# A nanobody against a VOC domain-containing protein

The surface that this nanobody covered on its target, a VOC domain-containing protein, consisted of several strands and their neighbouring loops. It mixed aromatic and other nonpolar side chains with charged ones. All structures and outcomes here were computed rather than measured, with each sequence change judged from a prediction of the interface.

Target sequence: MPFKPAGYTTVSPYLIVDGASRTIDFLTRVLGATELRRFPDGQGKLMHSEVRIGDTVVMIADGAEGWPPIPAHVHVYVEDVDATFKLALESGATAVQEPTKKDDPDKRGGIKDAGGTTWWIATKVE

Starting nanobody: QVQLVESGGGLVQAGGSLRLSCAASGYVSEIFVMGWYRQAPGKERELVAGILLAYGPAYYADSVKGRFTISRDNAKNTVYLQMNSLKPEDTAVYYCAATYLEDPDYKYWGQGTQVTVSS

Structure prediction before any mutation:
């Protein structure tokens, strides 16, 4: 008997954000996330939710008393960092760093979504 | 099937306190969320407080924040609602609810317990 459900990753980031539903919409549009489940509170917030981005499950919940939104940093590889960065800005994110190629194999940029999470997006170009 | 049994309701003067309990029995192994809802006469049922049994935060309606505290005893599959500084507008039937991980859209309900706050 497997110790974890099929289709779930061994490690999942758990993002505590301001506006979990809005964060899911952003990730769906920009990173191709697919929603697995959500547990709404009936007042416009999510007590818990799960999306899949590529091969990884990301868990997302709204902040609550004693569990404030906490800024997180998440690194994600995408097929085209330039296109993804542009789409993120068009979808309400703010730029942290424009996609830039440095000495390592990755072209990388950073954006901050409306819920407070910073996404470091990269494409391996070498 | 889960069975939910509420207890602890009653009559209390404004400013007083009550503690509600909700014990879950039956198929409890995959209950993911438990919570308290209330329904005052002529009003719709509303969330009062919710909690994820395994981890994570408690959620509260704005009208009860700072006065009510939800807590859990996972060994007993029981959640509690500590209600302090009660007001007449807290008068309602209070319902326990549970949601399974596998079926997030469906809630199982207790039969309810009356809380009456006199001024």
């Amino acid at each position: 008997m497997p110790f974890k459900p099929a289709g779930y990753t061994t490690v999942s980031p758990y993002l505590i954000v301001d506006g979990a539903s809005r964060t899911i919409d952003f990730l769906t549009r920009v990173l191709g996330a697919t929603e697995l489940r959500r547990f709404p509170d009936g007042q416009g917030k999510l007590m818990h939710s799960e999306v899949r981005i590529g091969d990884t499950v990301v868990m997302i919940a709204d902040g609550a008393e004693g569990w404030p939104p906490i800024p997180a940093h998440v690194h994600v590889y995408v097929e085209d960092v330039d296109a993804t960065f542009k789409l993120a800005l068009e979808s309400g994110a703010t730029a942290v760093q424009e996609p830039t190629k440095k000495d390592d194999p990755d072209k990388r940029g950073g954006i901050k979504d409306a819920g407070g999470t910073t996404w470091w997006i990269a494409t391996k170009v070498e | 099937q889960v069975q939910l049994v509420e207890s602890g309701g009653g009559l209390v003067q404004a400013g007083g306190s009550l503690r509600l309990s909700c014990a879950a029995s039956g198929y409890v192994s995959e209950i993911f969320v438990m919570g308290w809802y209330r329904q005052a006469p002529g009003k719709e049922r509303e969330l009062v407080a919710g909690i994820l049994l395994a981890y994570g935060p408690a959620y509260y309606a704005d009208s009860v924040k700072g006065r009510f505290t939800i807590s859990r005893d996972n060994a007993k599959n029981t959640v509690y609602l500590q209600m302090n500084s009660l007001k007449p507008e807290d008068t309602a039937v209070y319902y326990c609810a549970a949601t399974y991980l596998e079926d997030p859209d469906y809630k199982y309900w207790g039969q309810g317990t009356q809380v009456t706050v006199s001024s």

Residues are numbered sequentially along each chain, not by an antibody scheme. In the starting model, binder Phe32 and Val33 (CDR1) joined Thr99, Leu101 and Pro104 (CDR3) around target Phe39. CDR2 covered target Tyr14, Met47, His48 and Trp67, while framework Leu47 lay against target Asp41. Each candidate was compared with the parent sequence, the best design up to that point.

## Candidate 1: G50F and Y59F

Together, the CDR2 changes G50F and Y59F were predicted to weaken binding. Binder Gly50 had only grazed target Met47, while Tyr59 had rested against target Met47 and Ala64 and hydrogen-bonded to the backbone of target Met47 and Asp62. The candidate could not be placed reliably. Crowding at position 50 or loss of the tyrosine hydroxyl could have been responsible.

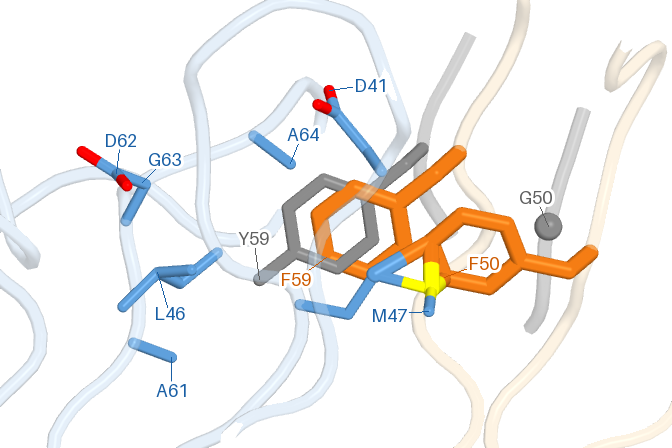
G50F and Y59F near target Met47, Asp62 and Ala64, with old side chains in gray, new ones in orange and target residues in blue. Dashes in these pictures mark polar contacts in a single prediction; only those that persist from model to model count as bonds in the text.

## Candidate 2: F32L

F32L, in CDR1, ranked far lower than the parent sequence. The binder's phenylalanine had lain against target Phe39 and His48, and with leucine no dependable binding geometry emerged. Leucine is also hydrophobic, but probably could not replace a flat ring beside these aromatic neighbours.

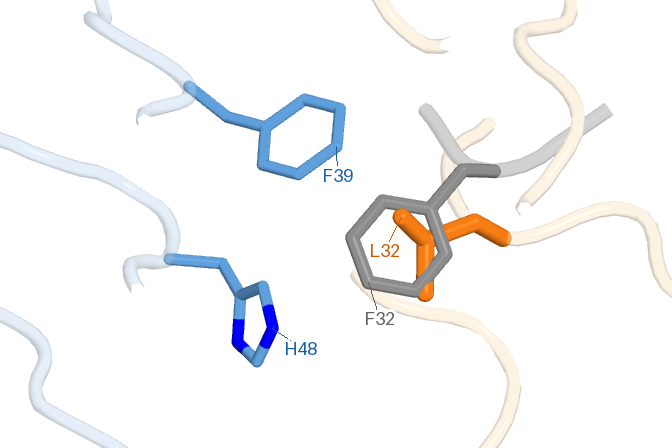
F32L beside target Phe39 and His48.

## Candidate 3: E30D

The CDR1 change E30D was predicted to strengthen binding, and the candidate became the parent sequence. Neither acidic residue kept a steady contact with the target. Elsewhere, binder Glu102 gained a salt bridge to target Arg37 and binder Tyr55 a hydrogen bond to target Tyr14, while binder Tyr59 lost its bond to the target's Met47 backbone. The benefit was presumably indirect, perhaps through loop shape.

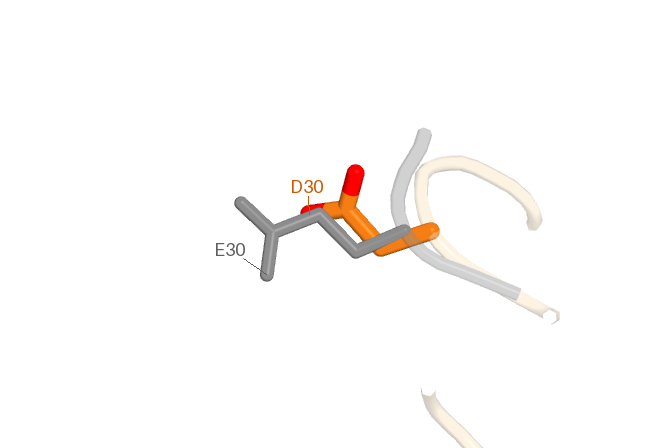
E30D, with no target residue close enough to be drawn.

## Candidate 4: V33K

A large drop in rank followed V33K in CDR1. Binder Val33 had nestled against target Phe39 and Met47, whereas the lysine candidate had no trustworthy placement. A long, charged side chain was probably hard to accommodate against this nonpolar patch.

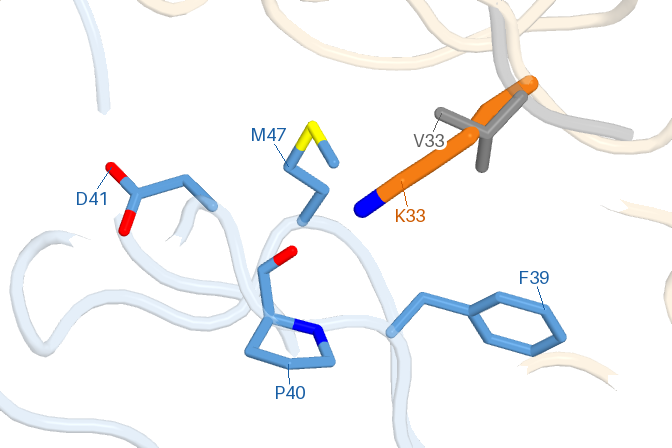
V33K, laid onto the parent's pose, near target Phe39, Asp41 and Met47.

## Candidate 5: F32Y and Y59W

Pairing F32Y with Y59W was predicted to weaken binding greatly. Binder Phe32 had met target Phe39 and His48, and Tyr59 had met target Met47, Ala64 and the Asp62 backbone. The new complex was too uncertain to interpret. Both positions stayed aromatic but grew, suggesting a poor fit at one or both.

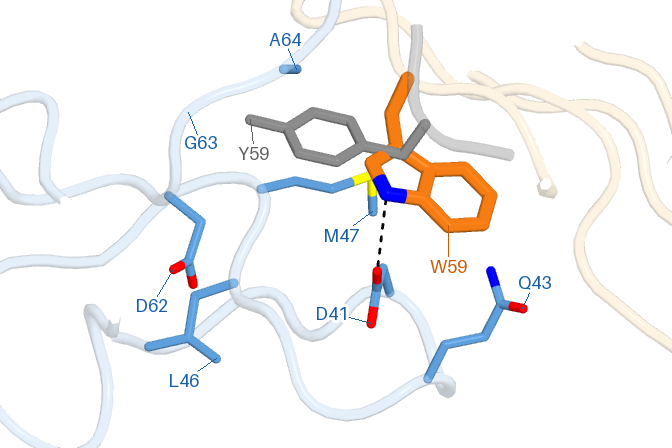
Y59W near target Met47, Asp62 and Ala64.

## Candidate 6: L101Y

With L101Y in CDR3, the design ranked higher, and the change was carried forward. Binder Leu101 had rested against target Arg37 and Phe39, with its backbone hydrogen-bonded to Arg37. Tyrosine kept these contacts, reached target Glu50, and added hydrogen bonds to target Tyr8, Arg37 and Glu50.

A ring tipped with a hydroxyl appeared to suit this place, where nonpolar surface bordered polar groups. The gain came even though binder Tyr55 lost its hydrogen bond to target Tyr14 and binder Pro57 lost touch with target Ala64.

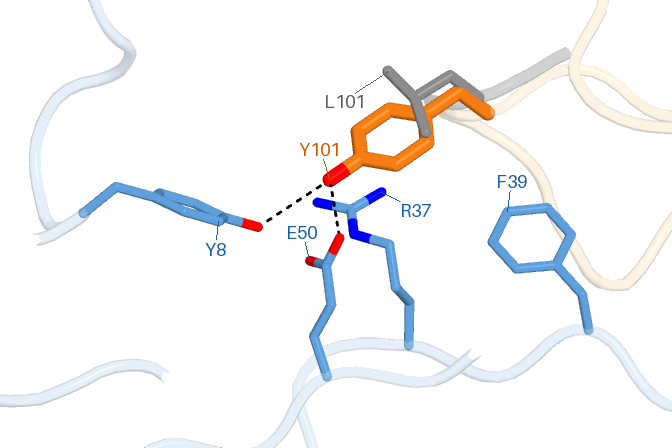
L101Y among target Tyr8, Arg37, Phe39 and Glu50.

## Candidate 7: T99S

The CDR3 change T99S ranked far lower. Binder Thr99 had pressed against target Phe39, and the serine candidate found no convincing position on the target. Serine keeps the hydroxyl but lacks threonine's methyl group, which may have filled space beside the ring or steadied the loop.

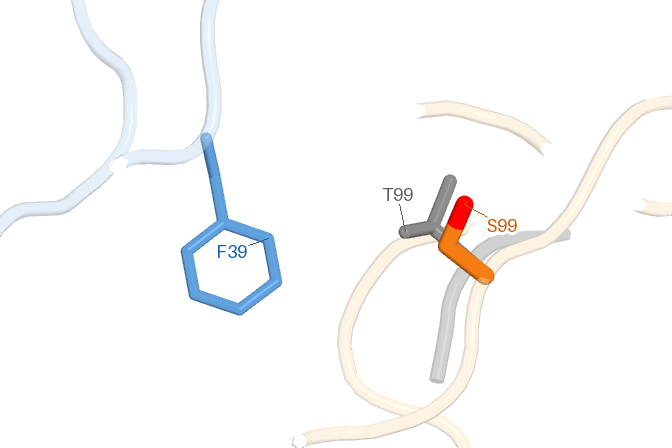
T99S, laid onto the parent's pose, beside target Phe39.

## Candidate 8: Y100V

Binding was predicted to weaken with Y100V, also in CDR3. Both side chains only brushed target Phe39, and binder Leu52 even gained contact with target Met47. The contacts did not explain the decline, though the tyrosine may have supported the loop.

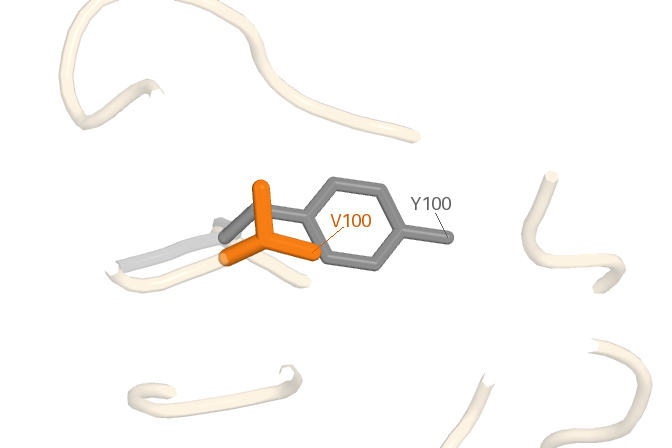
Y100V, with no target residue near enough to be shown.

## Candidate 9: Y101K

Y101K ranked below the parent sequence. Binder Lys101 retained the backbone hydrogen bond to target Arg37, but lost the tyrosine's side-chain bonds to target Tyr8, Arg37 and Glu50 and its packing with target Arg37, Phe39 and Glu50. No salt bridge to Glu50 appeared, perhaps because nearby Arg37 made a positive charge unwelcome.

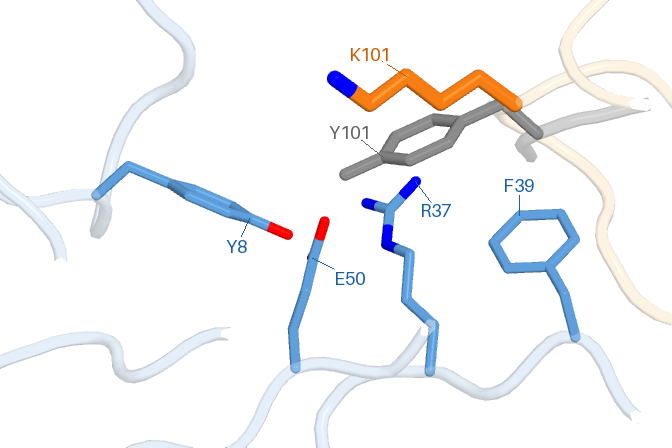
Y101K among target Tyr8, Arg37, Phe39 and Glu50.

## Candidate 10: Y55N and T99P

Combining Y55N in CDR2 with T99P in CDR3 was predicted to weaken binding sharply. Binder Tyr55 had leaned on target Tyr14 and Trp67, and Thr99 on target Phe39. No reliable arrangement replaced these contacts. Asparagine removed an aromatic surface and proline restricted the backbone, so either could have done the damage.

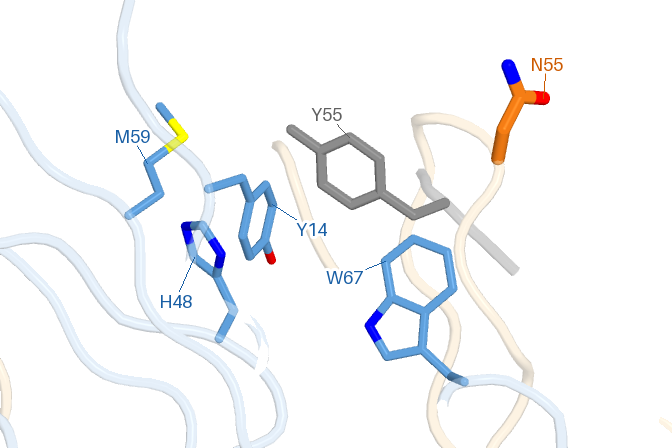
Y55N near target Tyr14, His48 and Trp67.

## Candidate 11: F32Y and Y59I

The candidate carrying F32Y and Y59I ranked far lower. Its placement was uncertain, leaving no clear counterpart to the contacts of binder Phe32 with target Phe39 and His48, or of Tyr59 with target Met47 and Ala64. Isoleucine also lacks a hydroxyl to offer the target's Asp62 backbone. Both candidates containing F32Y fell steeply, but both also altered position 59, so the cause remained unresolved.

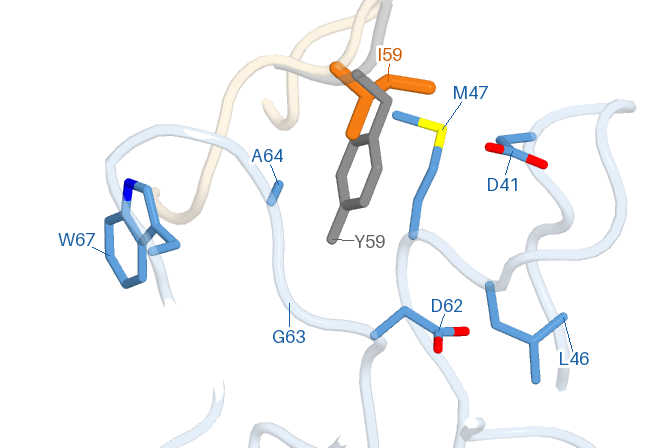
Y59I near target Met47, Asp62, Ala64 and Trp67.

## Candidate 12: F32G

F32G brought a large predicted weakening of binding. Glycine removed the whole binder side chain that had met target Phe39 and His48, and the complex became poorly defined. An unfilled space and a looser CDR1 were plausible causes.

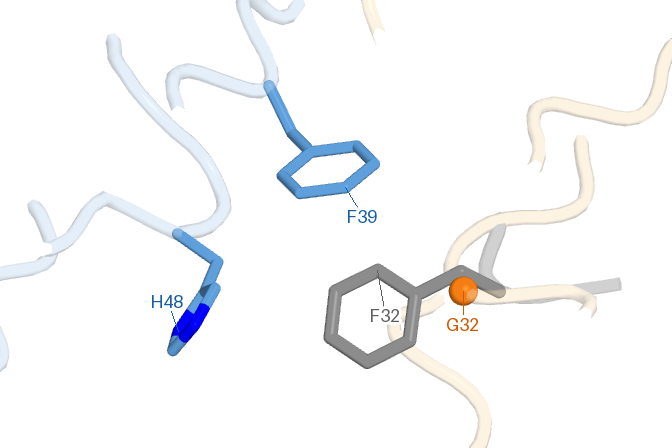
F32G beside target Phe39 and His48.

## Candidate 13: F32L

Tried on the parent sequence that now carried Asp30 and Tyr101, F32L again ranked far lower. No dependable pose survived the loss of the ring against target Phe39 and His48. The improvements elsewhere apparently could not make up for it.

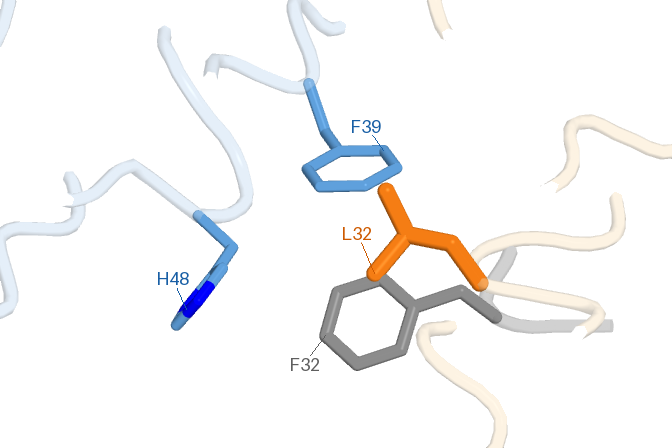
F32L, laid onto the parent's pose, next to target Phe39 and His48.

## Candidate 14: L52Q and T99K

Predicted binding was much weaker with L52Q in CDR2 and T99K in CDR3. Binder Leu52 had touched target His48, and Thr99 target Phe39, but the candidate's position could not be established. Each change put a longer, more polar side chain at a packing site, and their effects could not be separated.

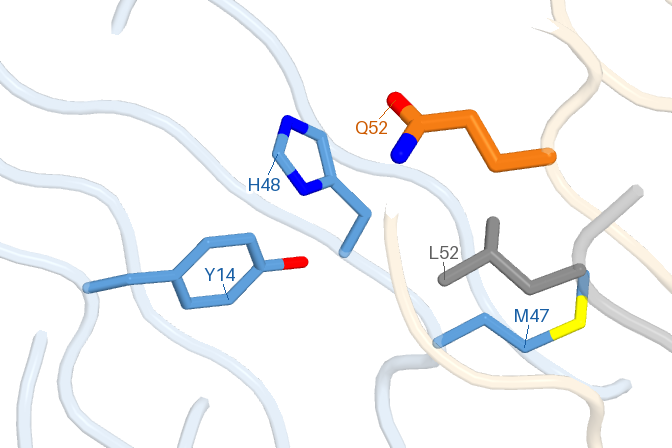
L52Q near target Tyr14, Met47 and His48.

## Candidate 15: Y101L and E102W

The CDR3 pair Y101L and E102W fell far in rank. Binder Leu101 kept its packing and backbone bond with target Arg37, but lost the tyrosine's side-chain hydrogen bonds and its contact with target Phe39 and Glu50. Binder Trp102 lay against target Pro5 and Arg37, replacing the glutamate's salt bridge, and binder Pro104 also came to touch Arg37. The added nonpolar contact seemed a poor exchange for the polar network.

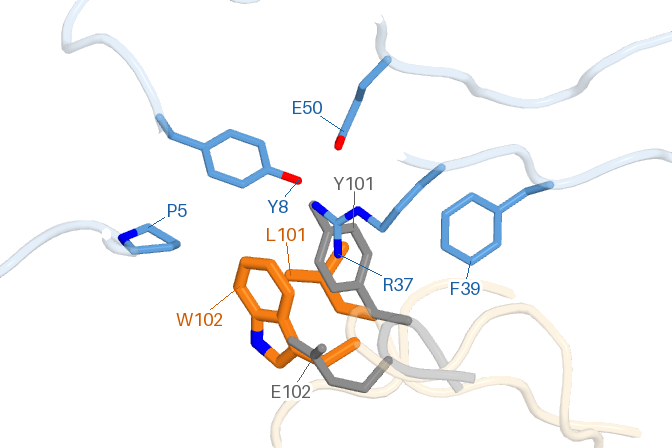
Y101L and E102W near target Pro5, Tyr8, Arg37, Phe39 and Glu50.

## Candidate 16: S29D and P57V

S29D in CDR1 and P57V in CDR2 were together predicted to strengthen binding, and both entered the parent sequence. Binder position 29 had no steady target contact before or after. Binder Val57 rested against target Trp67 as proline had, while binder Tyr59 gained a hydrogen bond to Trp67. Replacing proline may have let CDR2 settle differently, but neither change was tested alone.

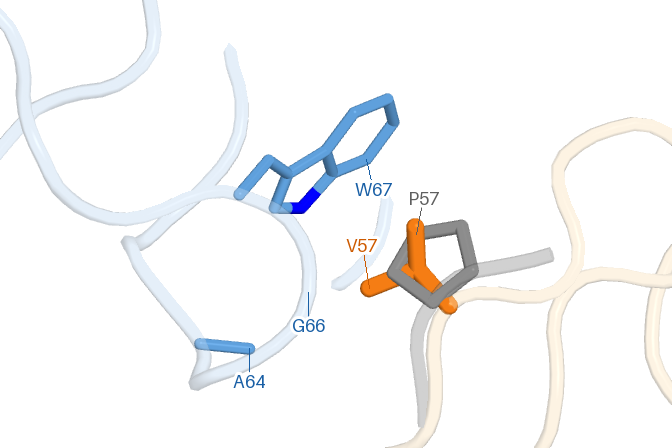
P57V near target Ala64, Gly66 and Trp67.

## Candidate 17: I31V

I31V, in CDR1, left the rank about the same and was not kept. Neither side chain engaged the target steadily. A backbone hydrogen bond appeared between binder Asp62 and target Gln43, with no evident benefit.

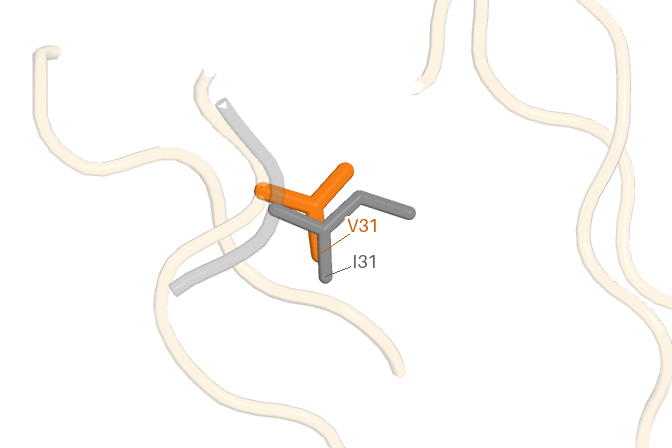
I31V, with no target residue within drawing range.

## Candidate 18: V28I

Predicted binding was essentially unchanged by V28I in CDR1, so the parent sequence stood. Neither valine nor isoleucine made lasting contact with the target, which probably explained the indifference to an extra methylene group.

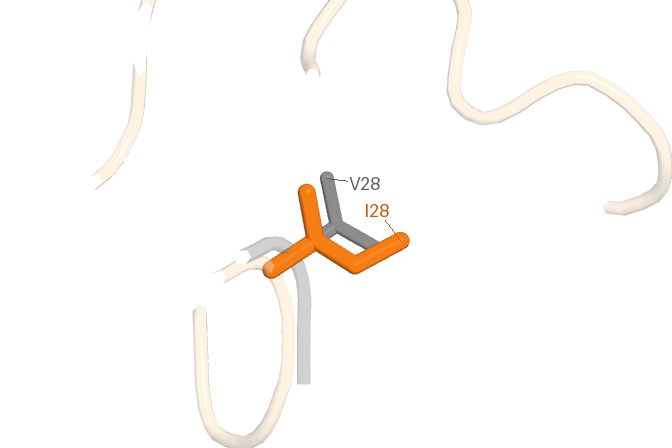
V28I, with no target residue close enough to appear.

## The resulting design

The best design was candidate 16, carrying S29D, E30D, P57V and L101Y. It ranked far higher than the starting nanobody, and its interface was predicted with confidence.

Final nanobody: QVQLVESGGGLVQAGGSLRLSCAASGYVDDIFVMGWYRQAPGKERELVAGILLAYGVAYYADSVKGRFTISRDNAKNTVYLQMNSLKPEDTAVYYCAATYYEDPDYKYWGQGTQVTVSS

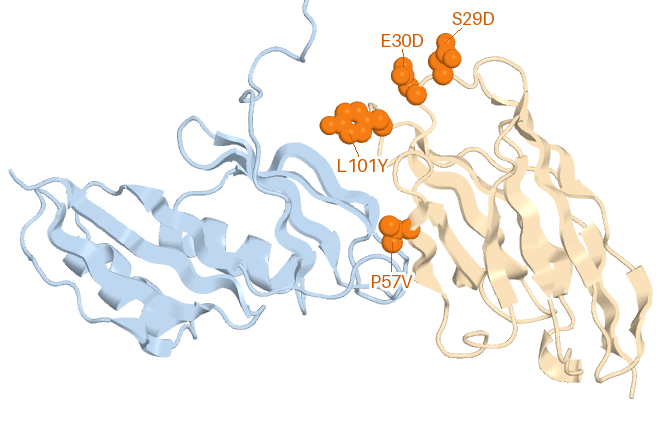
The final complex, with the target in pale blue, the binder in pale orange and the side chains that differ from the start as orange spheres.

## What this target wants from a binder

The predictions favored a close fit around target Phe39, with phenylalanine at binder position 32, valine at 33 and threonine at 99. Leucine or glycine at 32, lysine at 33 and serine at 99 each carried a large penalty.

At the polar edge formed by target Tyr8, Arg37 and Glu50, they favored tyrosine at binder position 101 over leucine or lysine, since it could both pack and hydrogen-bond. Binder Glu102 supplied a counter-charge for target Arg37, although its contribution was not isolated.

Across target Tyr14, Met47, His48 and Trp67, the preferred design used binder Leu52, Tyr55, Val57 and Tyr59 for nonpolar contact, with Tyr59 also hydrogen-bonding to the target. Evidence here came only from paired changes, including the unfavorable one that put a bulky residue at binder position 50.

Away from the main contacts, the predictions favored aspartate at binder position 30 and tyrosine over valine at 100, and tolerated conservative swaps at 28 and 31. Above all, they argued against shrinking or charging the side chains that gripped target Phe39.